The target is a Knr4/Smi1-like domain-containing protein from Bacillota.

Target sequence: MIEKIFKESLRLAGLLRPRYPQSLGSSISNWEDVFHKLGKPIPKLFRTIYSNVSGTERDIKEQELMDFTPGYRLIHISEIVDESDNIKNILIDEKLYDNEVLIPILGNYSSDYICYYKNNDGEELICSLRNDSGELIVKHNSPEKFLETVCEFYVQGVYFLDSDGYLDYDMDKEHIVGSSINHGIAYWNE

Starting minibinder sequence: MKLKRLKRFRRKLRERFEQRLHRRALETGDPIDFRDLRNASDEEFEDFIQDHMPDEYERMMRKFFR

The two are predicted to dock like this:
């Protein structure tokens, strides 16, 4: 299930970066209260993440501990409300329908995000949201596919540490492996 | 050559350098605040990196075109 896949992603990350899984911190007892401020039911993906870890704070200094995926930190529970408010300022259509849910999972320092997006039809998608365009671009057809992709990128050697200690990726392998897992998603062929 | 490969390179360039800029800003108080770049296109970001971190940019270019 999704919790097994998430824990596998951390185990695989720890093979490459031994201090990374522990650096995410423990779950805090009131994490649900933080999410309740967003005014939507808490999606299973976020229950999985924040019942297990707290995430990575924006001001983390150790480069090998910064990233869940290359370039993107797993947003710390203490920052979720602020980052969720920020994506409202980025989104090209400022209004979501009542049954839509948009919550950032990963963020960078340019206000770009990887987001959970439950659309009007109830599909749970994982989308890129870039500050310069304000458009949601589908990367994965489900939270499970997102985490499976992360796991497979470790397994296939798509992810590695560069000579400066940053999590990096092989651009050609990423497209091959990413498109095979996320069949039919244009993002992986652009 | 492919426009698609250039676009992927520019996205990767941005991903790799923005963390370095953020660390530099935290460590030094350098006015290169990544907020100034967050509206920049990937091409504009590349131009900024060429101007402000030319040695690192050149090393990545050599690695990419290996």
């Amino acid at each position: 299930m999704i919790e097994k896949i998430f824990k596998e992603s951390l185990r695989l990350a720890g093979l490459l970066r031994p201090r990374y899984p522990q650096s995410l911190g423990s779950s805090i007892s009131n994490w649900e209260d933080v999410f309740h401020k967003l005014g939507k039911p808490i999606p299973k993906l976020f229950r999985t993440i924040y019942s297990n870890v707290s995430g990575t704070e924006r001001d983390i200094k150790e480069q090998e501990l910064m990233d869940f995926t290359p370039g993107y930190r797993l947003i710390h529970i203490s920052e979720i409300v602020d980052e969720s408010d920020n994506i409202k300022n980025i989104l090209i259509d400022e209004k979501l329908y009542d049954n839509e849910v948009l919550i950032p999972i990963l963020g960078n320092y340019s206000s770009d995000y990887i987001c959970y997006y439950k659309n009007n039809d109830g599909e749970e998608l994982i989308c890129s949201l870039r500050n310069d365009s304000g458009e949601l671009i589908v990367k994965h057809n489900s939270p499970e596919k997102f985490l499976e992709t992360v796991c497979e990128f470790y397994v296939q050697g798509v992810y590695f540490l560069d000579s400066d200690g940053y999590l990096d990726y092989d651009m050609d392998k990423e497209h091959i492996v990413g498109s095979s897992i996320n069949h039919g998603i244009a993002y992986w062929n652009e | 050559m492919k426009l698609k490969r250039l676009k992927r390179f520019r996205r990767k360039l941005r991903e790799r350098f923005e963390q370095r800029l953020h660390r530099r800003a935290l460590e030094t108080g350098d006015p290169i605040d990544f907020r100034d770049l967050r509206n920049a296109s990937d091409e504009e970001f590349e131009d900024f990196i060429q101007d402000h971190m030319p040695d690192e940019y050149e090393r990545m270019m050599r690695k990419f075109f290996r």

All structures and outcomes reported here were computed with a structural model and, although plausible, have not been verified by measurement.

The first step, F9N/R11A, left the predicted standing of the binder essentially unchanged, so the starting design remained the reference. In the binder's first helix, Ala11 gave up the hydrogen bond and packing that arginine had made with the target's Tyr187, while Asn9 lay closer against target Met171 than phenylalanine had. The pose shifted, and new contacts, including a salt bridge from binder Lys12 to target Glu174, may have offset the losses.

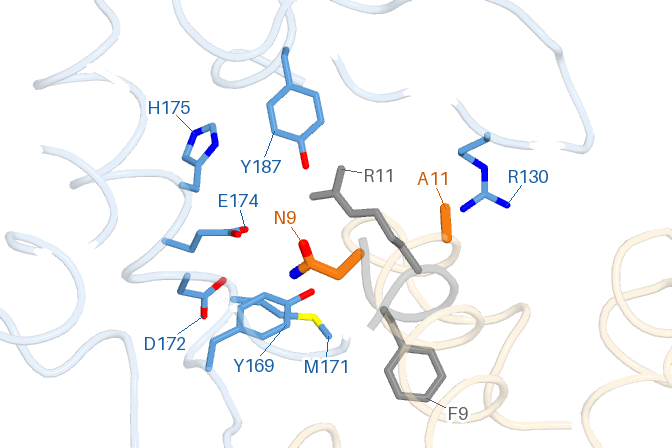
R11A and F9N near target Met171 and Tyr187, with old side chains in gray, new ones in orange and target residues in blue. In every panel, a dashed line is a polar contact in that particular model; the text counts only contacts that most of the models share.

R20Y/H22Y/F34R was predicted to make little difference and was not retained. Binder Tyr20 lost arginine's salt bridges to target Asp162 and Asp164, and Arg34, in the second helix, lost phenylalanine's contact with target Tyr109. Binder Tyr22 kept histidine's hydrogen bond to the backbone of target Arg58 and its contact with Tyr109, and also packed against Arg58 and Asp59, perhaps in compensation.

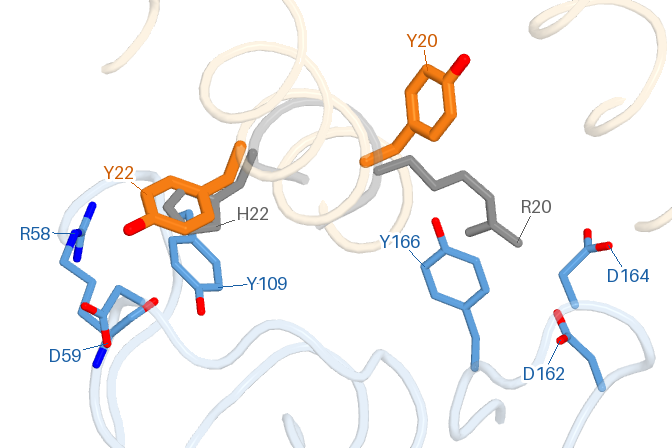
H22Y and R20Y with target Arg58, Tyr109, Asp162, Asp164 and Tyr166.

With L3K/E18P came a predicted gain, and this design became the reference. Binder Glu18 had hydrogen-bonded to target Asn108, Tyr109 and Ser110, but its carboxylate lay near that of Asp112. Proline traded those bonds for compact packing against Tyr109 and Ser110, and binder Arg14 formed a salt bridge with Asp112. Relief of charge repulsion was a plausible cause, although L3K, at a position with no stable target contact, may also have contributed.

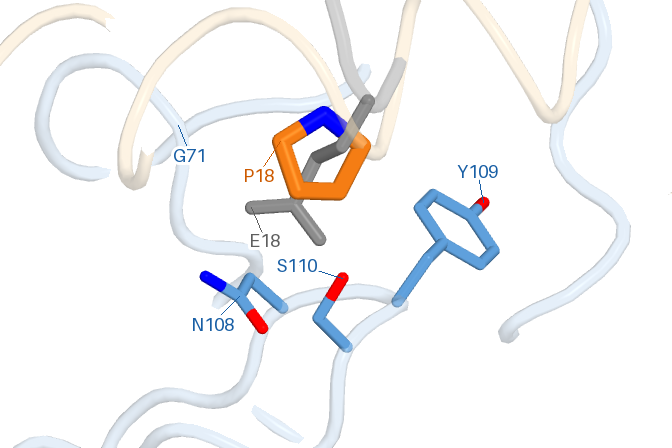
E18P beside target Asn108, Tyr109 and Ser110.

The next step, R20I/H22D/A40L, was expected to hurt and was set aside. Binder Ile20 kept contact with target Tyr166 but could not form arginine's two salt bridges. Asp22 still met target Tyr109, though a small, charged side chain probably suited that aromatic surface less well than histidine's ring. Loop residue 40 only grazed target Asp132 before and after.

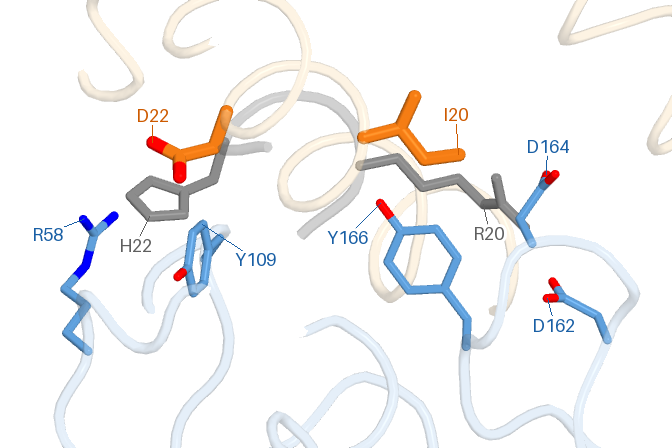
R20I and H22D with target Tyr109, Asp162, Asp164 and Tyr166.

K4A/E15D/R20I produced a predicted loss, leaving the reference in place. Binder Glu15 had hydrogen-bonded to target Tyr169; the shorter aspartate bonded instead to Tyr72 and Asn108, which placed it near the like charge of Asp112. Binder Ile20 again gave up the salt bridges, while position 4 was peripheral as either residue. Either of the charge effects could have mattered.

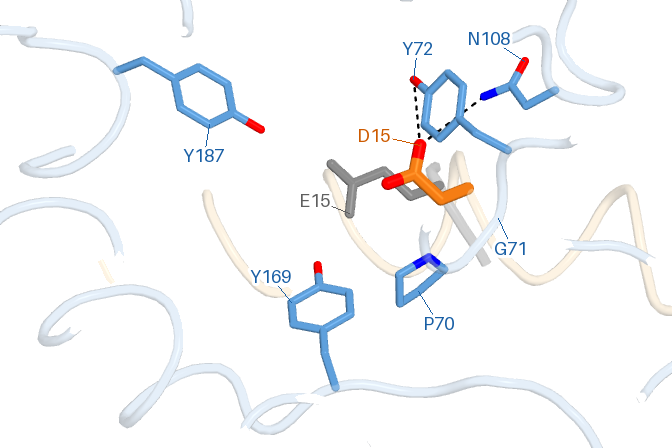
E15D among target Tyr72, Asn108 and Tyr169.

A loss was also predicted for D42P/F45M/F64W, which was discarded. In the binder's third helix, Pro42 removed a salt bridge to target Arg130 and may have strained the backbone, while position 45 remained at the margin of target Ser110. In the fourth helix, Trp64 exchanged phenylalanine's nonpolar contact with target Met171 for a hydrogen bond to Asp168.

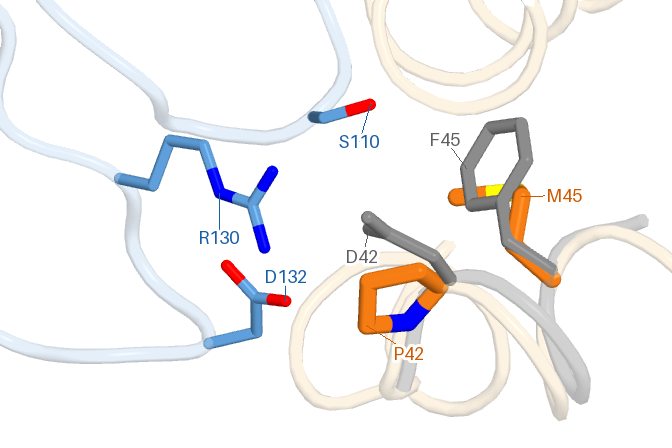
D42P and F45M near target Ser110, Arg130 and Asp132.

K4I/P18A was expected to weaken the design and was not kept. Binder Ala18 touched target Tyr109 and Ser110 just as proline had, and Ile4 stayed at the edge of the interface, so the substituted residues' contacts did not explain the result. Proline may have offered a better shape or backbone geometry, but its effect was not separated from that of K4I.

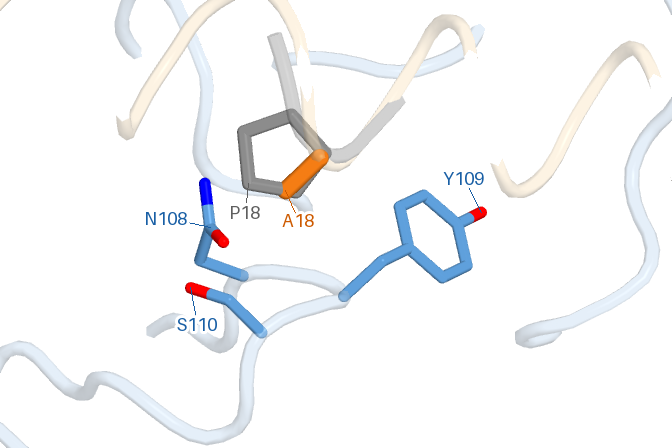
P18A against target Asn108, Tyr109 and Ser110.

K12E/R14Y/R16N led to a large predicted loss and was rejected; the binder could no longer be placed reliably on the target. In the reference, binder Lys12 had formed a salt bridge with target Asp168, Arg14 with Asp112 and Asp132, and Arg16 with Asp67, Asp162 and Asp168. Removing three positive charges from this acidic surface and adding a negative one probably destroyed the charge complementarity, though the share of each substitution was unknown.

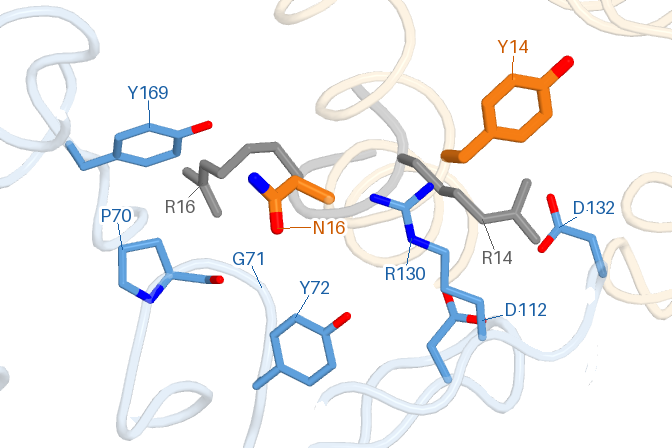
R16N and R14Y with target Pro70, Asp112, Arg130, Asp132 and Tyr169.

E15D/A40Y/D42E was predicted to hurt, and the reference stood. Here binder Asp15 hydrogen-bonded to both target Tyr72 and Tyr169, Glu42 preserved the salt bridge to Arg130, and Tyr40 only brushed Asp132. These contacts gave no evident reason for the decline, although binder Arg16 did lose its salt bridge to target Asp67.

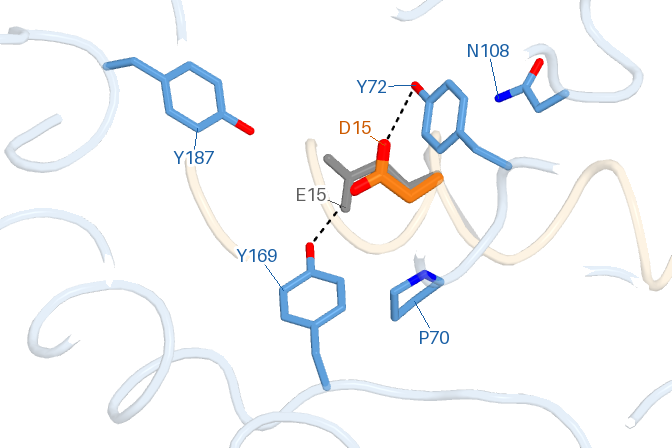
E15D with target Tyr72, Asn108 and Tyr169.

R20I/I32V/A40L was expected to help and became the new reference. Binder Ile20 lost the salt bridges to target Asp162 and Asp164 and only skimmed Tyr166, Val32 had no stable target contact, and Leu40 remained marginal. The gain was thus hard to explain directly, though binder Arg16 and Gln19 gained packing with target Tyr166 and Met66, respectively. The unfavorable R20I/H22D/A40L differed only at positions 22 and 32, which cast suspicion on H22D.

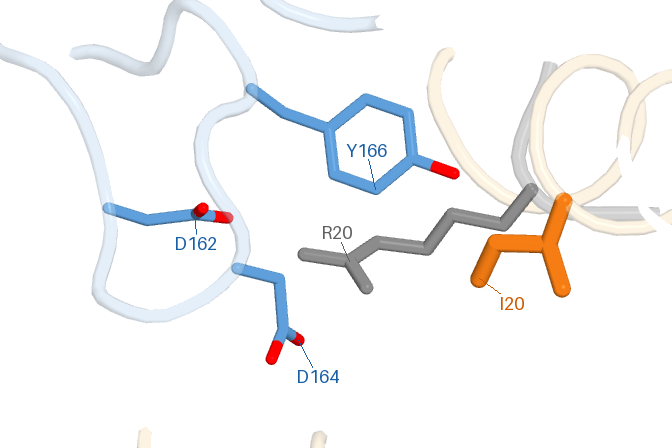
R20I near target Asp162, Asp164 and Tyr166.

For H22D/M53Y/K63E the predicted loss was large, and the design was dropped. In the reference, binder His22 had hydrogen-bonded to target Tyr109 and to the backbone of Arg58 and Ile60, while packing against Asp59 and Tyr109. Aspartate kept only a glancing contact with Tyr109. Binder positions 53 and 63 had little or no target contact, making H22D the likeliest cause, although K63E also removed a positive charge near target Asp164.

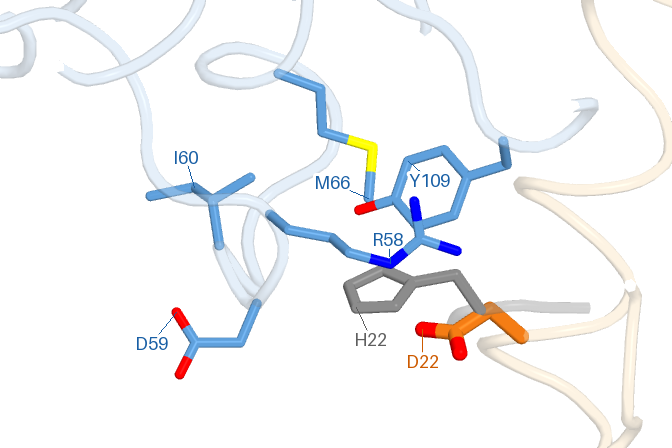
H22D with target Arg58, Asp59, Ile60 and Tyr109.

E15D/Q50R gave a predicted loss and was not carried forward. Binder Asp15 lost glutamate's hydrogen bond and packing with target Tyr169 and lay near Asp112, apparently incurring repulsion without a compensating bond. Position 50, in the binder's third helix, made no stable target contact as either residue.

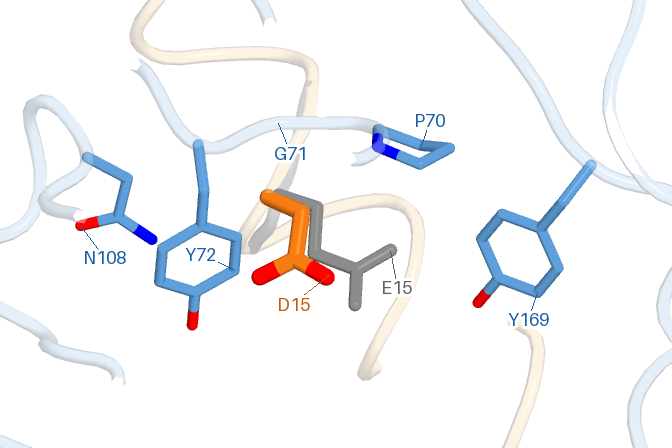
E15D near target Tyr72, Asn108 and Tyr169.

The pair E15D/H22D was expected to hurt severely and was likewise abandoned. Binder Asp15 bonded to target Tyr72 and Asn108, again close to Asp112, and Asp22 touched Tyr109 but made none of histidine's hydrogen bonds. The loss exceeded that of E15D/Q50R, consistent with a substantial cost for aspartate at position 22.

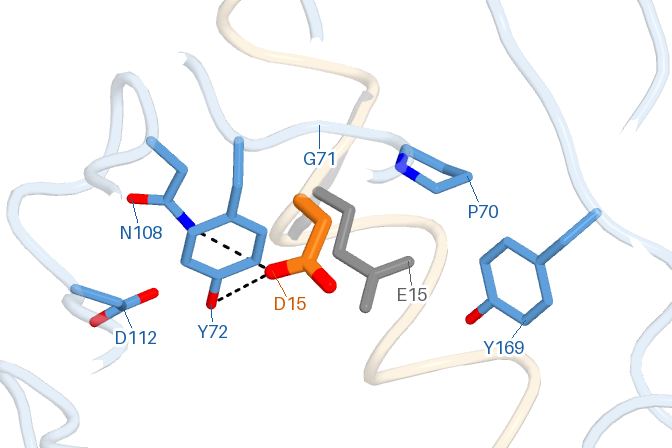
E15D with target Tyr72, Asn108, Asp112 and Tyr169.

E15D/H22D/F64Y also brought a large predicted loss, so the reference was unchanged. The binder's two aspartates made the same contacts as in the preceding step. Tyr64, like tryptophan earlier, left target Met171 and hydrogen-bonded to Asp168, an exchange that did not rescue the design.

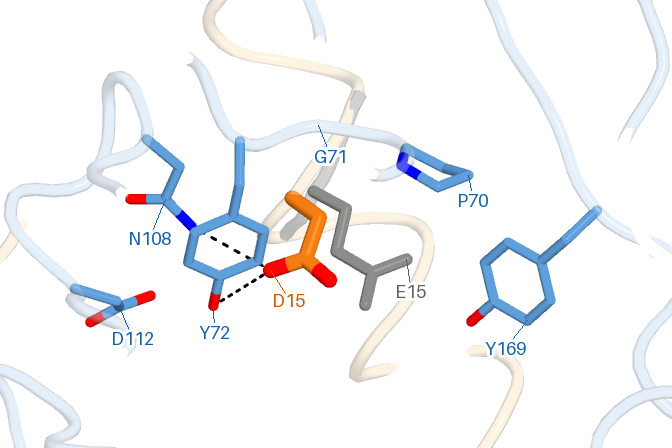
E15D among target Tyr72, Asn108, Asp112 and Tyr169.

R16E/L26F/R38H was predicted to hurt greatly and was discarded. The binder adopted a different pose, in which Glu16 had lost arginine's salt bridge to target Asp162 and met Tyr169 and Met171 instead. Binder His38 moved from target Ser110 and Asn131 toward Asp132 and Ser133. Binder Phe26 packed broadly, including against target Met66, Tyr109 and Tyr166, whereas leucine had reached only Lys61. That extra packing probably could not offset a charge reversal facing an acidic patch.

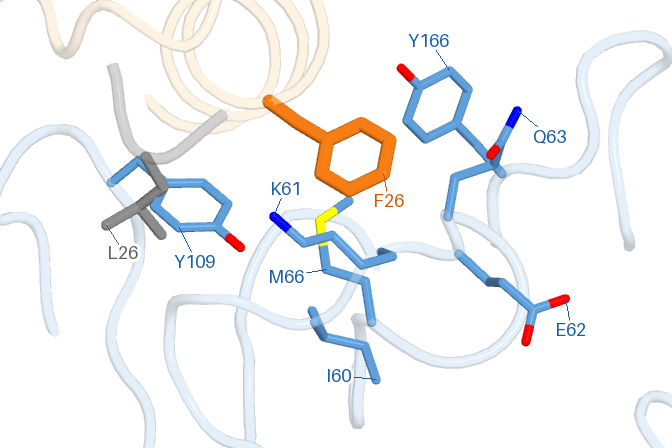
L26F with target Lys61, Met66, Tyr109 and Tyr166, the old binder laid onto the new pose.

A predicted loss followed E15K/F34M/L37A, which was not adopted. Binder Lys15 still hydrogen-bonded to target Tyr169 and also packed against Tyr72, so the charge reversal caused no obvious local damage. Binder Met34 met target Ser110 in place of Tyr109, and Ala37 remained marginal. The missing aromatic contact may have mattered, as may the loss of the bonds from binder Arg11 to target Glu174 and Tyr187.

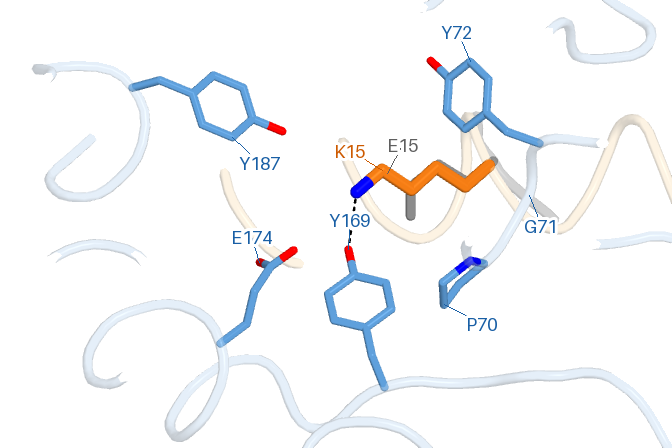
E15K with target Tyr72, Tyr169, Glu174 and Tyr187.

K4A/E15D/M60E yielded a predicted gain and became the reference. Binder Asp15 hydrogen-bonded to both target Tyr72 and Tyr169 without approaching Asp112, and binder Arg5 regained a salt bridge to target Asp172. Ala4 remained peripheral, while Glu60, unlike methionine, introduced a like charge near target Asp168. Since E15D had accompanied losses in every earlier step that included it, once with the same two hydrogen bonds, the gain could be assigned only to the combination.

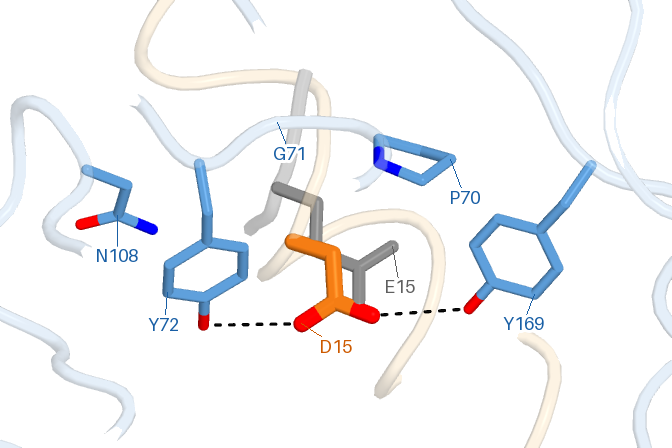
E15D with target Tyr72, Asn108 and Tyr169.

That design was the best overall, with a confidently modelled interface and a large predicted gain over the start. It carried L3K, K4A, E15D, E18P, R20I, I32V, A40L and M60E.

Final sequence: MKKARLKRFRRKLRDRFPQILHRRALETGDPVDFRDLRNLSDEEFEDFIQDHMPDEYEREMRKFFR

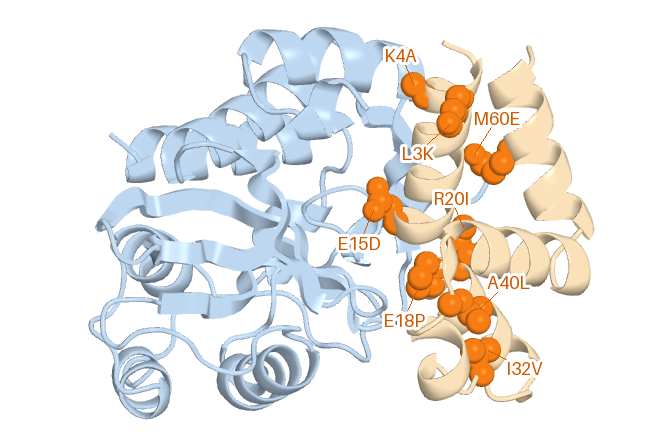
The final complex, with the target in pale blue, the binder in pale orange and side chains that differ from the start as orange spheres.

Taken together, the predictions favored a binder whose first helix presented long, positively charged side chains to the target's acidic surface. Binder Lys12, Arg14 and Arg16 appeared central, pairing with target Asp112, Asp132, Asp162 and Asp168, while Arg5 and Lys7 reached Asp172 and Glu190. Not every salt bridge was needed, as the retained isoleucine at position 20 showed.

Along the same helix, the favored designs had a compact, uncharged proline at 18 and a ring at 22, both against target Tyr109; histidine was retained at 22, and tyrosine appeared tolerable. Position 15 suited a side chain able to hydrogen-bond to target Tyr169, with aspartate favorable in only one setting. Binder Gln19 and Arg23 supplied hydrogen bonds to target Asp67 and Gln63 but were never varied. On the other helices, the best design kept Phe34 against target Tyr109, Phe64 against Met171 and an acidic residue at 42 opposite Arg130.

The predictions argued most strongly against stripping or reversing the positive charges at binder positions 12, 14 and 16, and against aspartate at 22. More tentatively, they disfavored a carboxylate close to target Asp112. Because every step combined substitutions, these preferences remained inferences about sets of changes.